# Fitting an antibody to a charged face of a HicA toxin

Arginines and acidic residues sit side by side at this site, among stretches of exposed backbone. A binder must replace the water around these groups with suitable partners while finding enough nonpolar surface to rest against. The target is a HicA family toxin from a type II toxin-antitoxin system of Pseudomonadota.

Target sequence: MNGREFVRRARGYAKRTSQAFSFDARRGKGSHGVLYLGDRRTVVQHGELKPGTLRNMLRQLEIPKEDF

Starting antibody Fv: VH: QVQLVQSGSEVKKPGASVTVSCKASGYNFLLYAIHWVRQAPGQGLEWIGWILPSNGLTNYGQKFEDRVSMTRETSISTAYMELRSLRSDDTAVYYCLTRDHLTPESAAYWGQGTLVTVSS VL: DIQMTQSPSTLSASVGDRVTITCRASQTIGFLLAWYQQKPGKAPNILIYKADNLANGVPARFSGGGSGTEFTLTISGLQPDDFATYYCQQSANNRTTFGQGTKVEIK

All structures are computed, and every effect on binding is a judgment drawn from a model's rating of the interface, not a measurement. H: and L: mark the antibody's heavy and light chains, each numbered sequentially; unprefixed residues belong to the target. The baseline is the best design so far, initially the starting Fv.

## Design 1

H:Leu31Asn, H:His35Glu and H:Leu52Tyr replace a leucine grazing Arg41, a histidine hydrogen-bonded to Asp39, and a leucine against Tyr36 and Asp39. The predicted effect is negative. No reliable binding mode emerges, perhaps because the glutamate brings like charge toward Asp39.

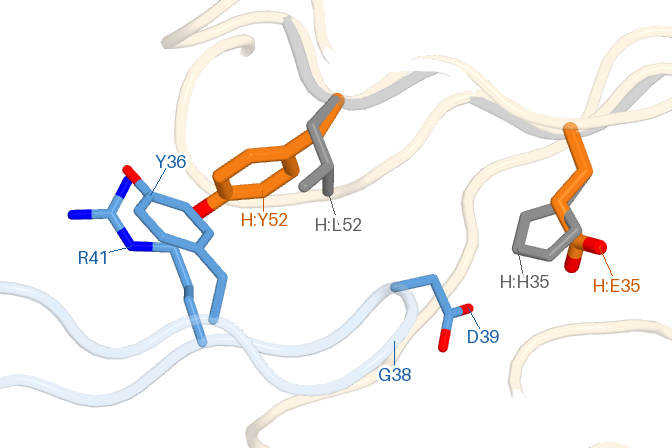
H:Leu52Tyr and H:His35Glu on the baseline pose near Tyr36, Asp39 and Arg41, with old side chains gray, new ones orange and target residues blue. These views use one predicted model apiece and draw its polar contacts as dashes; only those that persist from model to model count as bonds in the text.

## Design 2

H:Trp50Asn removes a ring covering Ala20, Gly38 and Asp39. L:Leu32Gln changes a contact with Glu62, and L:Ser91Thr a residue just reaching Arg40 and Glu62. This is a far poorer predicted binder, with no dependable pose. Losing tryptophan's broad surface is a plausible cause.

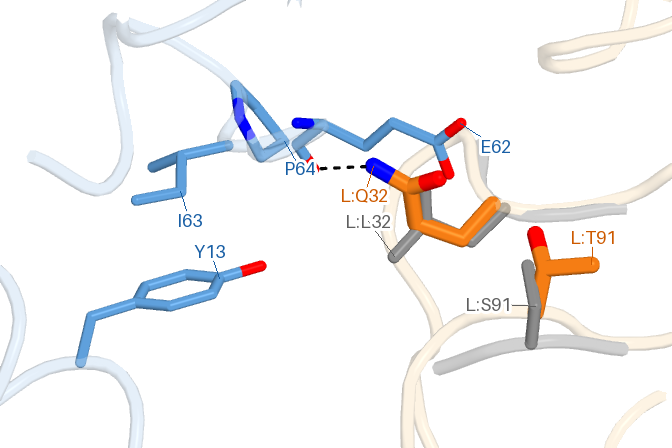
L:Leu32Gln and L:Ser91Thr near Tyr13, Glu62 and Pro64.

## Design 3

H:Leu30Asp alters a residue whose backbone bonds to Arg41, H:Leu52Gln the contact with Tyr36 and Asp39, and L:Asn94Asp the contact with Ser18, Gln19 and Ala20. The combination is predicted to be beneficial and becomes the baseline.

H:Gln52 keeps the packing and adds hydrogen bonds to the backbone of Gly38 and Asp39, suggesting that an amide suits this loop. H:Asp30 retains its backbone bond, while L:Asp94 stays bonded to Ala20 but releases Ser18. Individual contributions cannot be separated.

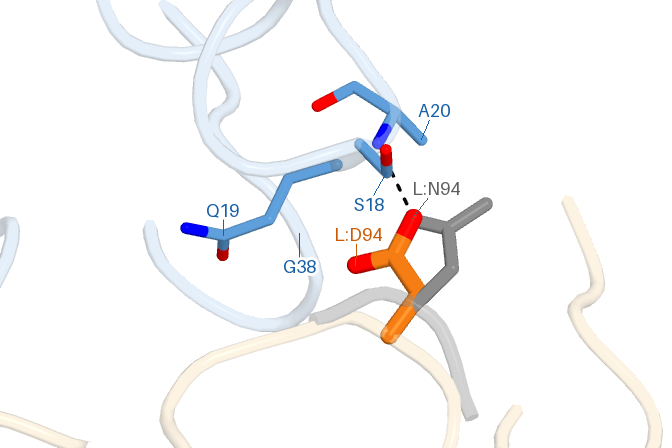
L:Asn94Asp beside Ser18, Gln19 and Ala20.

## Design 4

H:His101Thr shrinks a CDR-H3 residue that lies against Arg40 and bonds to the Arg41 backbone. L:Gly30Ser changes one without lasting contact. The pair is expected to enhance affinity and is carried forward.

Both new residues touch the target only lightly, but H:Arg99 gains a salt bridge to Asp39, despite nearby Arg40, and the L:Ser91 backbone bonds to Arg40. The smaller threonine may let these neighbors settle closer.

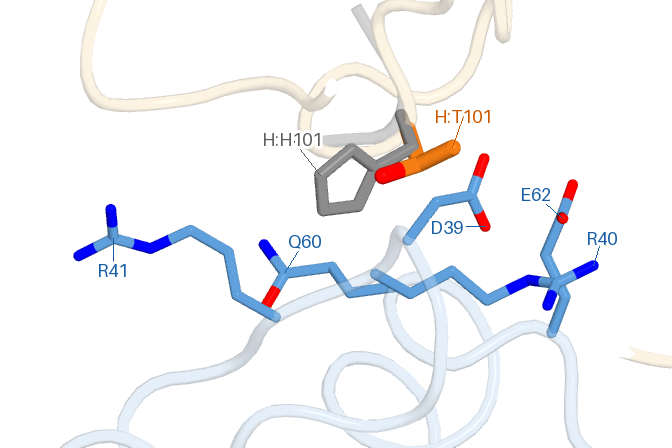
H:His101Thr among Asp39, Arg40, Arg41, Gln60 and Glu62.

## Design 5

H:Ala33Asn and L:Leu32Tyr enlarge residues resting against Asp39 and Glu62, respectively. The predicted effect is strongly negative. The model cannot place the antibody reliably, and crowding at either position could be responsible.

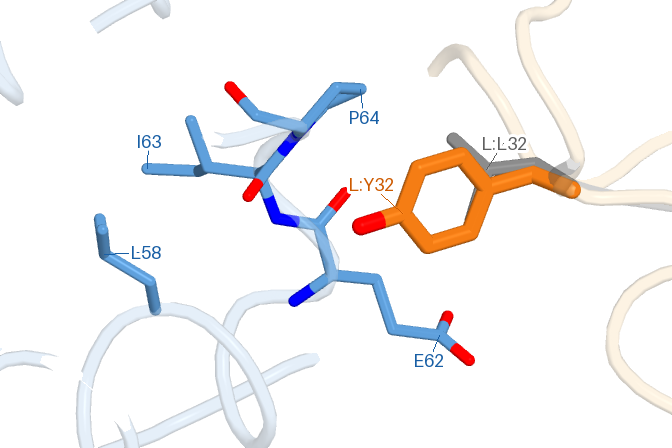
L:Leu32Tyr on the baseline pose near Glu62, Ile63 and Pro64.

## Design 6

H:Trp50Leu replaces the ring over Ala20, Gly38 and Asp39, while L:Lys50Gly removes a side chain touching Glu62 near the like-charged Arg59. A much weaker binder is expected.

H:Leu50 only brushes Asp39 and L:Gly50 loses contact. Backbone bonds to Arg40 and Arg41 disappear, although L:Ala92 gains one to Gln19. Hydrophobicity alone apparently cannot replace the ring, though the lysine's loss may also matter.

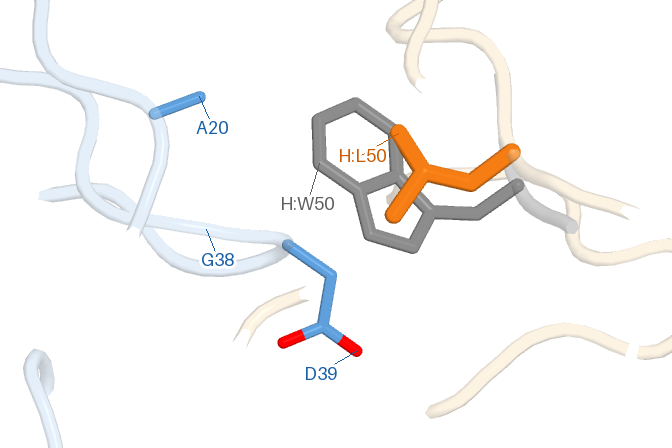
H:Trp50Leu beside Ala20, Gly38 and Asp39.

## Design 7

H:Ser106Thr and L:Leu32Asn change a light and a firmer contact with Glu62. L:Asn93Thr alters a residue skimming Thr17 and Gln19, and L:Asp94Asn restores the original beside Gln19 and Ala20. The set is predicted to be deleterious.

L:Asn94 and L:Ala92 gain contacts, but H:Thr106 loses Glu62, L:Asn32 only grazes it, and L:Ser91 releases Arg40. A looser hold on these charged residues may outweigh the gains.

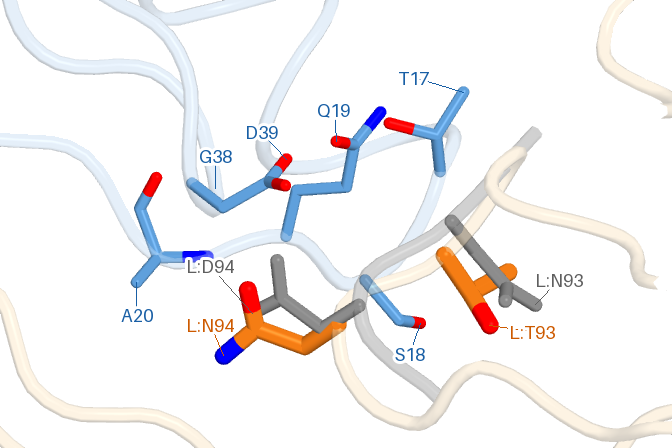
L:Asp94Asn and L:Asn93Thr along Thr17, Ser18, Gln19 and Ala20.

## Design 8

H:Asp30Thr and H:Leu31Arg change neighbors of Arg41. H:Leu102Phe enlarges a residue lying against Arg41 and Gln60, its backbone bonded to Arg59 and Gln60. These mutations are expected to reduce affinity sharply, and the pose becomes uncertain. Repulsion from Arg41 or an ill-fitting ring could explain this.

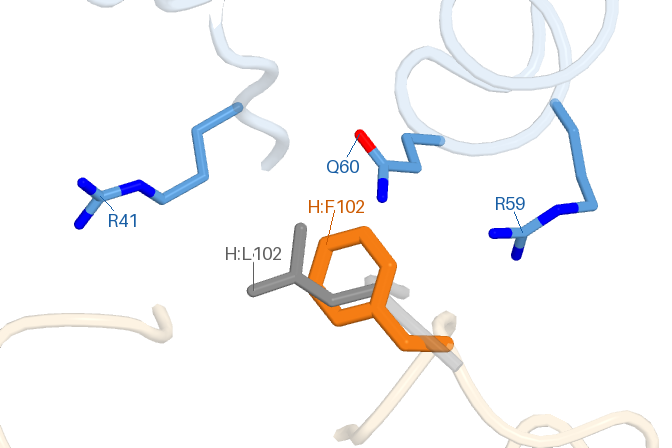
H:Leu102Phe on the baseline pose near Arg41, Arg59 and Gln60.

## Design 9

H:Leu57Val and H:Ala108Val change residues with no persistent target contact, and H:Ser106Ile one that brushes Glu62. The result is a better predicted binder and the new baseline. Contacts are essentially unchanged and do not explain the gain.

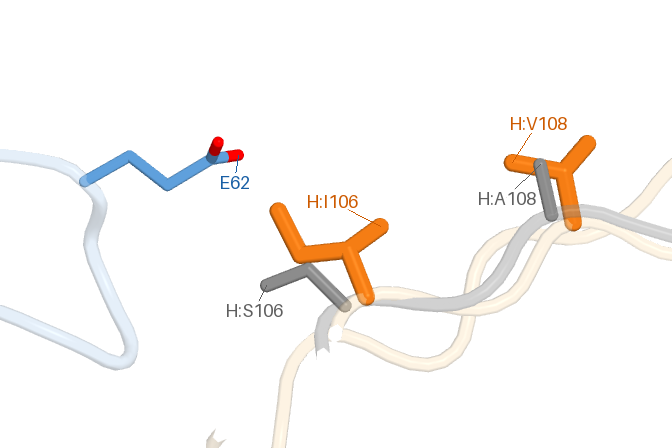
H:Ser106Ile and H:Ala108Val, shown with Glu62.

## Design 10

H:Asn55Arg and H:Thr101Gln lengthen residues lightly touching Ser22 and Tyr36, and Arg40, Arg59, Gln60 and Glu62, respectively. H:Pro104Ser and L:Leu32Asp replace nonpolar contacts with Arg59 and Glu62. The predicted effect is severely negative, leaving no credible pose. An aspartate facing Glu62 is one suspect; a more flexible CDR-H3 is another.

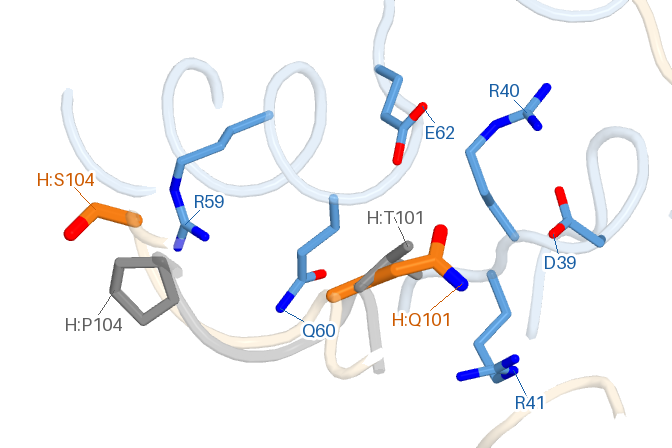
H:Thr101Gln and H:Pro104Ser on the target face bearing Arg40, Arg59 and Gln60.

## Design 11

H:Ser54Ala removes a hydroxyl bonded to Tyr36, L:Phe31Tyr adds one to the ring against Pro64, and L:Asn93Thr changes a faint contact with Thr17 through Gln19. Together they are predicted to be neutral, so the baseline stays.

H:Ala54 rests against Tyr36 and L:Tyr31 still meets Pro64, while L:Lys50 slips from Glu62. The serine's hydrogen bond seems dispensable.

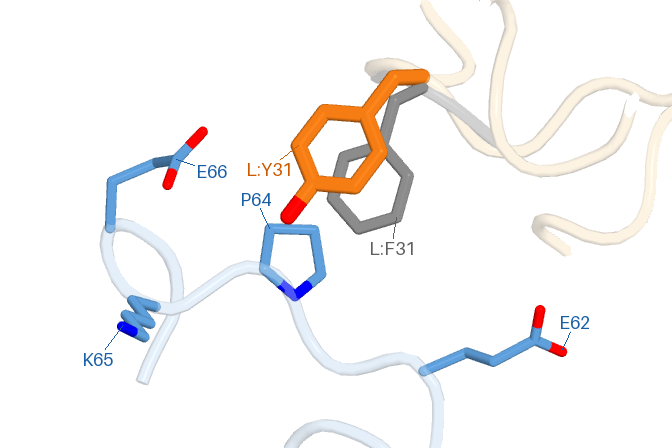
L:Phe31Tyr near Pro64, Lys65 and Glu66.

## Design 12

H:Arg99Gln neutralizes a residue now forming salt bridges with both Asp39 and Glu62. H:Leu102Tyr changes the contact with Arg41 and Gln60, and L:Phe31Tyr that with Pro64. This design is expected to bind far more weakly and lacks a reliable pose. Since L:Tyr31 was tolerated in Design 11, suspicion falls on the heavy-chain mutations.

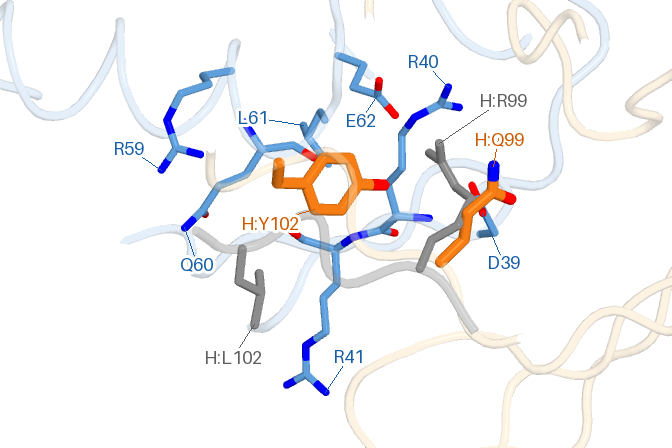
H:Leu102Tyr and H:Arg99Gln on the baseline pose near Asp39, Arg41, Gln60 and Glu62.

## Design 13

H:Leu31Glu puts an acid where leucine grazes Arg41, H:Arg99Ile replaces the partner of Asp39 and Glu62, and L:Phe31Gln removes the ring against Pro64. The trio is predicted to be highly deleterious. No trustworthy complex results, plausibly because isoleucine cannot compensate the target's carboxylates.

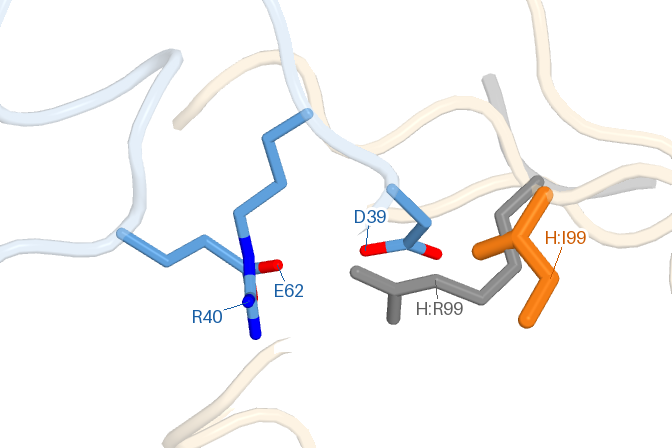
H:Arg99Ile on the baseline pose beside Asp39, Arg40 and Glu62.

## Design 14

H:Arg99Lys keeps a positive charge at the residue bridging Asp39 and Glu62. H:Leu31Val and H:Pro104Ile alter contacts with Arg41 and Arg59. The result is a much poorer predicted binder.

H:Val31 and H:Ile104 keep their partners, but H:Lys99 merely brushes Asp39. H:Leu102 also loses Arg41, and L:Ser91 a bond to Arg40. Spanning both acids probably takes arginine's broad guanidinium group as well as its charge.

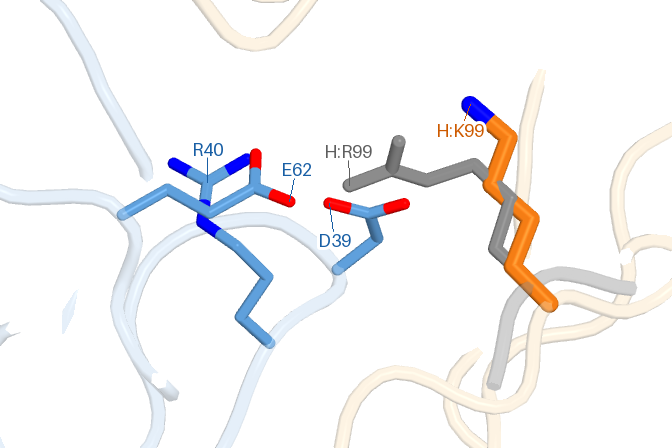
H:Arg99Lys beside Asp39, Arg40 and Glu62.

## Design 15

L:Leu32His changes the residue against Glu62, and L:Ser91Thr one hydrogen-bonded to Arg40 through backbone and side chain. Predicted affinity is about the same, and neither is kept.

L:His32 maintains the packing and bonds to the Glu62 backbone, and H:Thr101 moves against Arg40, but L:Thr91 loses its hydrogen bonds. Gains and losses may cancel.

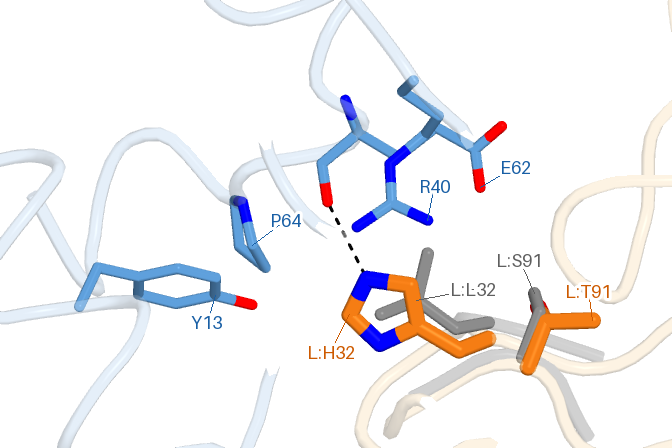
L:Leu32His and L:Ser91Thr near Arg40 and Glu62.

## Design 16

H:Tyr32Leu and H:Asp100Asn change residues without stable target contacts. They accompany H:Ser54Ala, at the hydrogen bond to Tyr36, and L:Asn93Thr, near Thr17 through Gln19. The predicted effect is positive, and all are carried forward.

H:Ala54 lies against Tyr36 and H:Leu31 closes on Arg41, while H:Leu102 loses its packing against Gln60. Because the serine and L:Asn93 mutations appeared in the neutral Design 11, H:Leu32 and H:Asn100 may be helping indirectly, perhaps through loop shape.

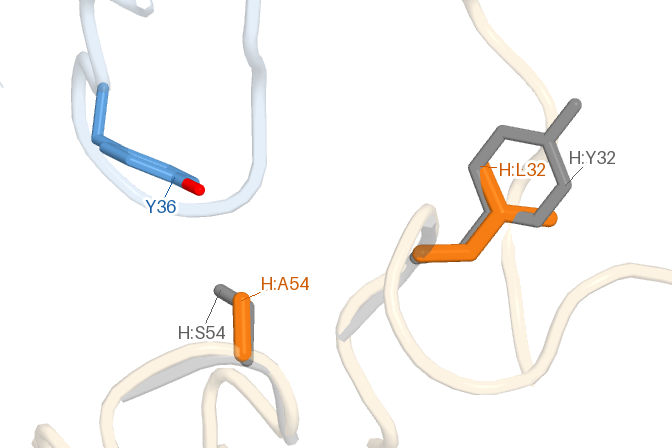
H:Ser54Ala and H:Tyr32Leu, shown with Tyr36.

## Design 17

H:Trp50Asn removes the cover over Ala20, Gly38 and Asp39, and H:Gln52Pro the amide bonded to that loop's backbone. L:Thr93Asp changes a slight contact with Thr17 and Gln19. Affinity is expected to fall steeply, and no convincing pose remains. The likely reason is that CDR-H2 loses both packing and hydrogen bonding.

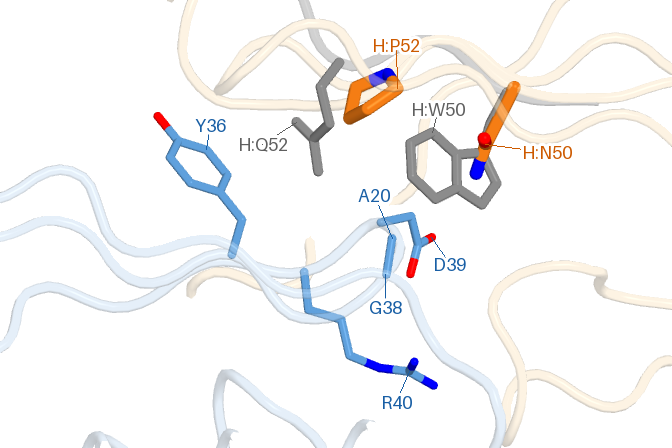
H:Gln52Pro and H:Trp50Asn on the baseline pose near Ala20, Tyr36, Gly38 and Asp39.

## Design 18

H:Leu31Val and H:Ala33Leu resize residues against Arg41 and Asp39. H:Asn55Asp changes a faint contact with Ser22 and Tyr36, and L:Ser91Thr a hydrogen-bond partner of Arg40. A weaker binder is expected, so the baseline stands.

H:Val31 only grazes Arg41, and L:Thr91 keeps just its backbone bond. H:Leu33 still meets Asp39, but H:Gln52 loses its hydrogen bonds and H:Ala54 and H:Asp55 leave the target. Added bulk or charge may displace CDR-H2.

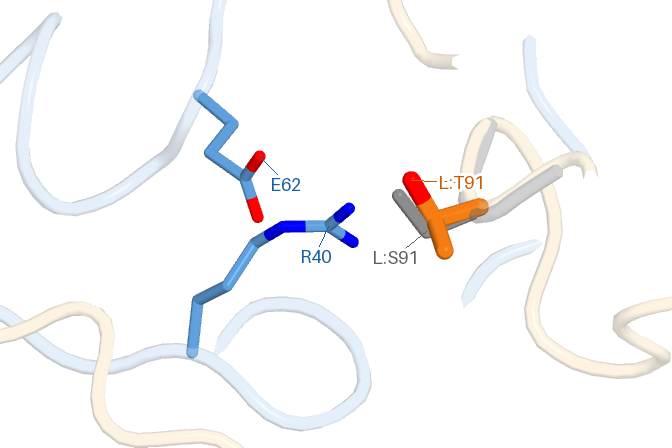
L:Ser91Thr beside Arg40 and Glu62.

## The resulting antibody

Design 16 is the best overall, combining the mutations of Designs 3, 4, 9 and 16. It is a far better predicted binder than the starting Fv, with a confidently modelled interface.

Final sequence: VH: QVQLVQSGSEVKKPGASVTVSCKASGYNFDLLAIHWVRQAPGQGLEWIGWIQPANGVTNYGQKFEDRVSMTRETSISTAYMELRSLRSDDTAVYYCLTRNTLTPEIAVYWGQGTLVTVSS VL: DIQMTQSPSTLSASVGDRVTITCRASQTISFLLAWYQQKPGKAPNILIYKADNLANGVPARFSGGGSGTEFTLTISGLQPDDFATYYCQQSATDRTTFGQGTKVEIK

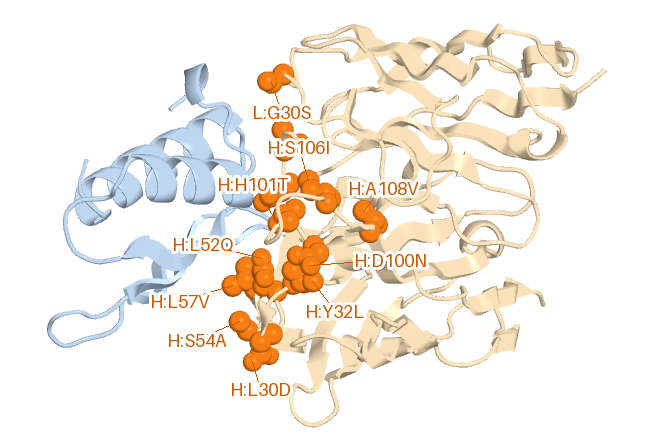
The final complex, with the target pale blue, the antibody pale orange and side chains that differ from the start as orange spheres.

## What this target wants

The predictions favor surrounding Asp39 with varied chemistry: broad H:Trp50, small H:Ala33, hydrogen-bonding H:His35 and the backbone-binding amide of H:Gln52. H:Arg99 links Asp39 to Glu62, with small H:Thr101 nearby and the L:Ser91 hydroxyl engaging Arg40.

Around this center, they favor nonpolar contacts: H:Leu31 and H:Leu102 against Arg41, H:Pro104 against Arg59, L:Phe31 or tyrosine against Pro64, and L:Leu32 or possibly histidine against Glu62. Hydrogen bonds to the Ala20 backbone and from the CDR-H3 backbone to Arg59 and Gln60 complete the interface.

They disfavor replacing H:Trp50 or H:Arg99, even conservatively, enlarging H:Ala33, putting aromatics in place of H:Leu102, and pointing acids at Asp39 or Glu62. Since mutations always came in groups, each of these preferences is an inference.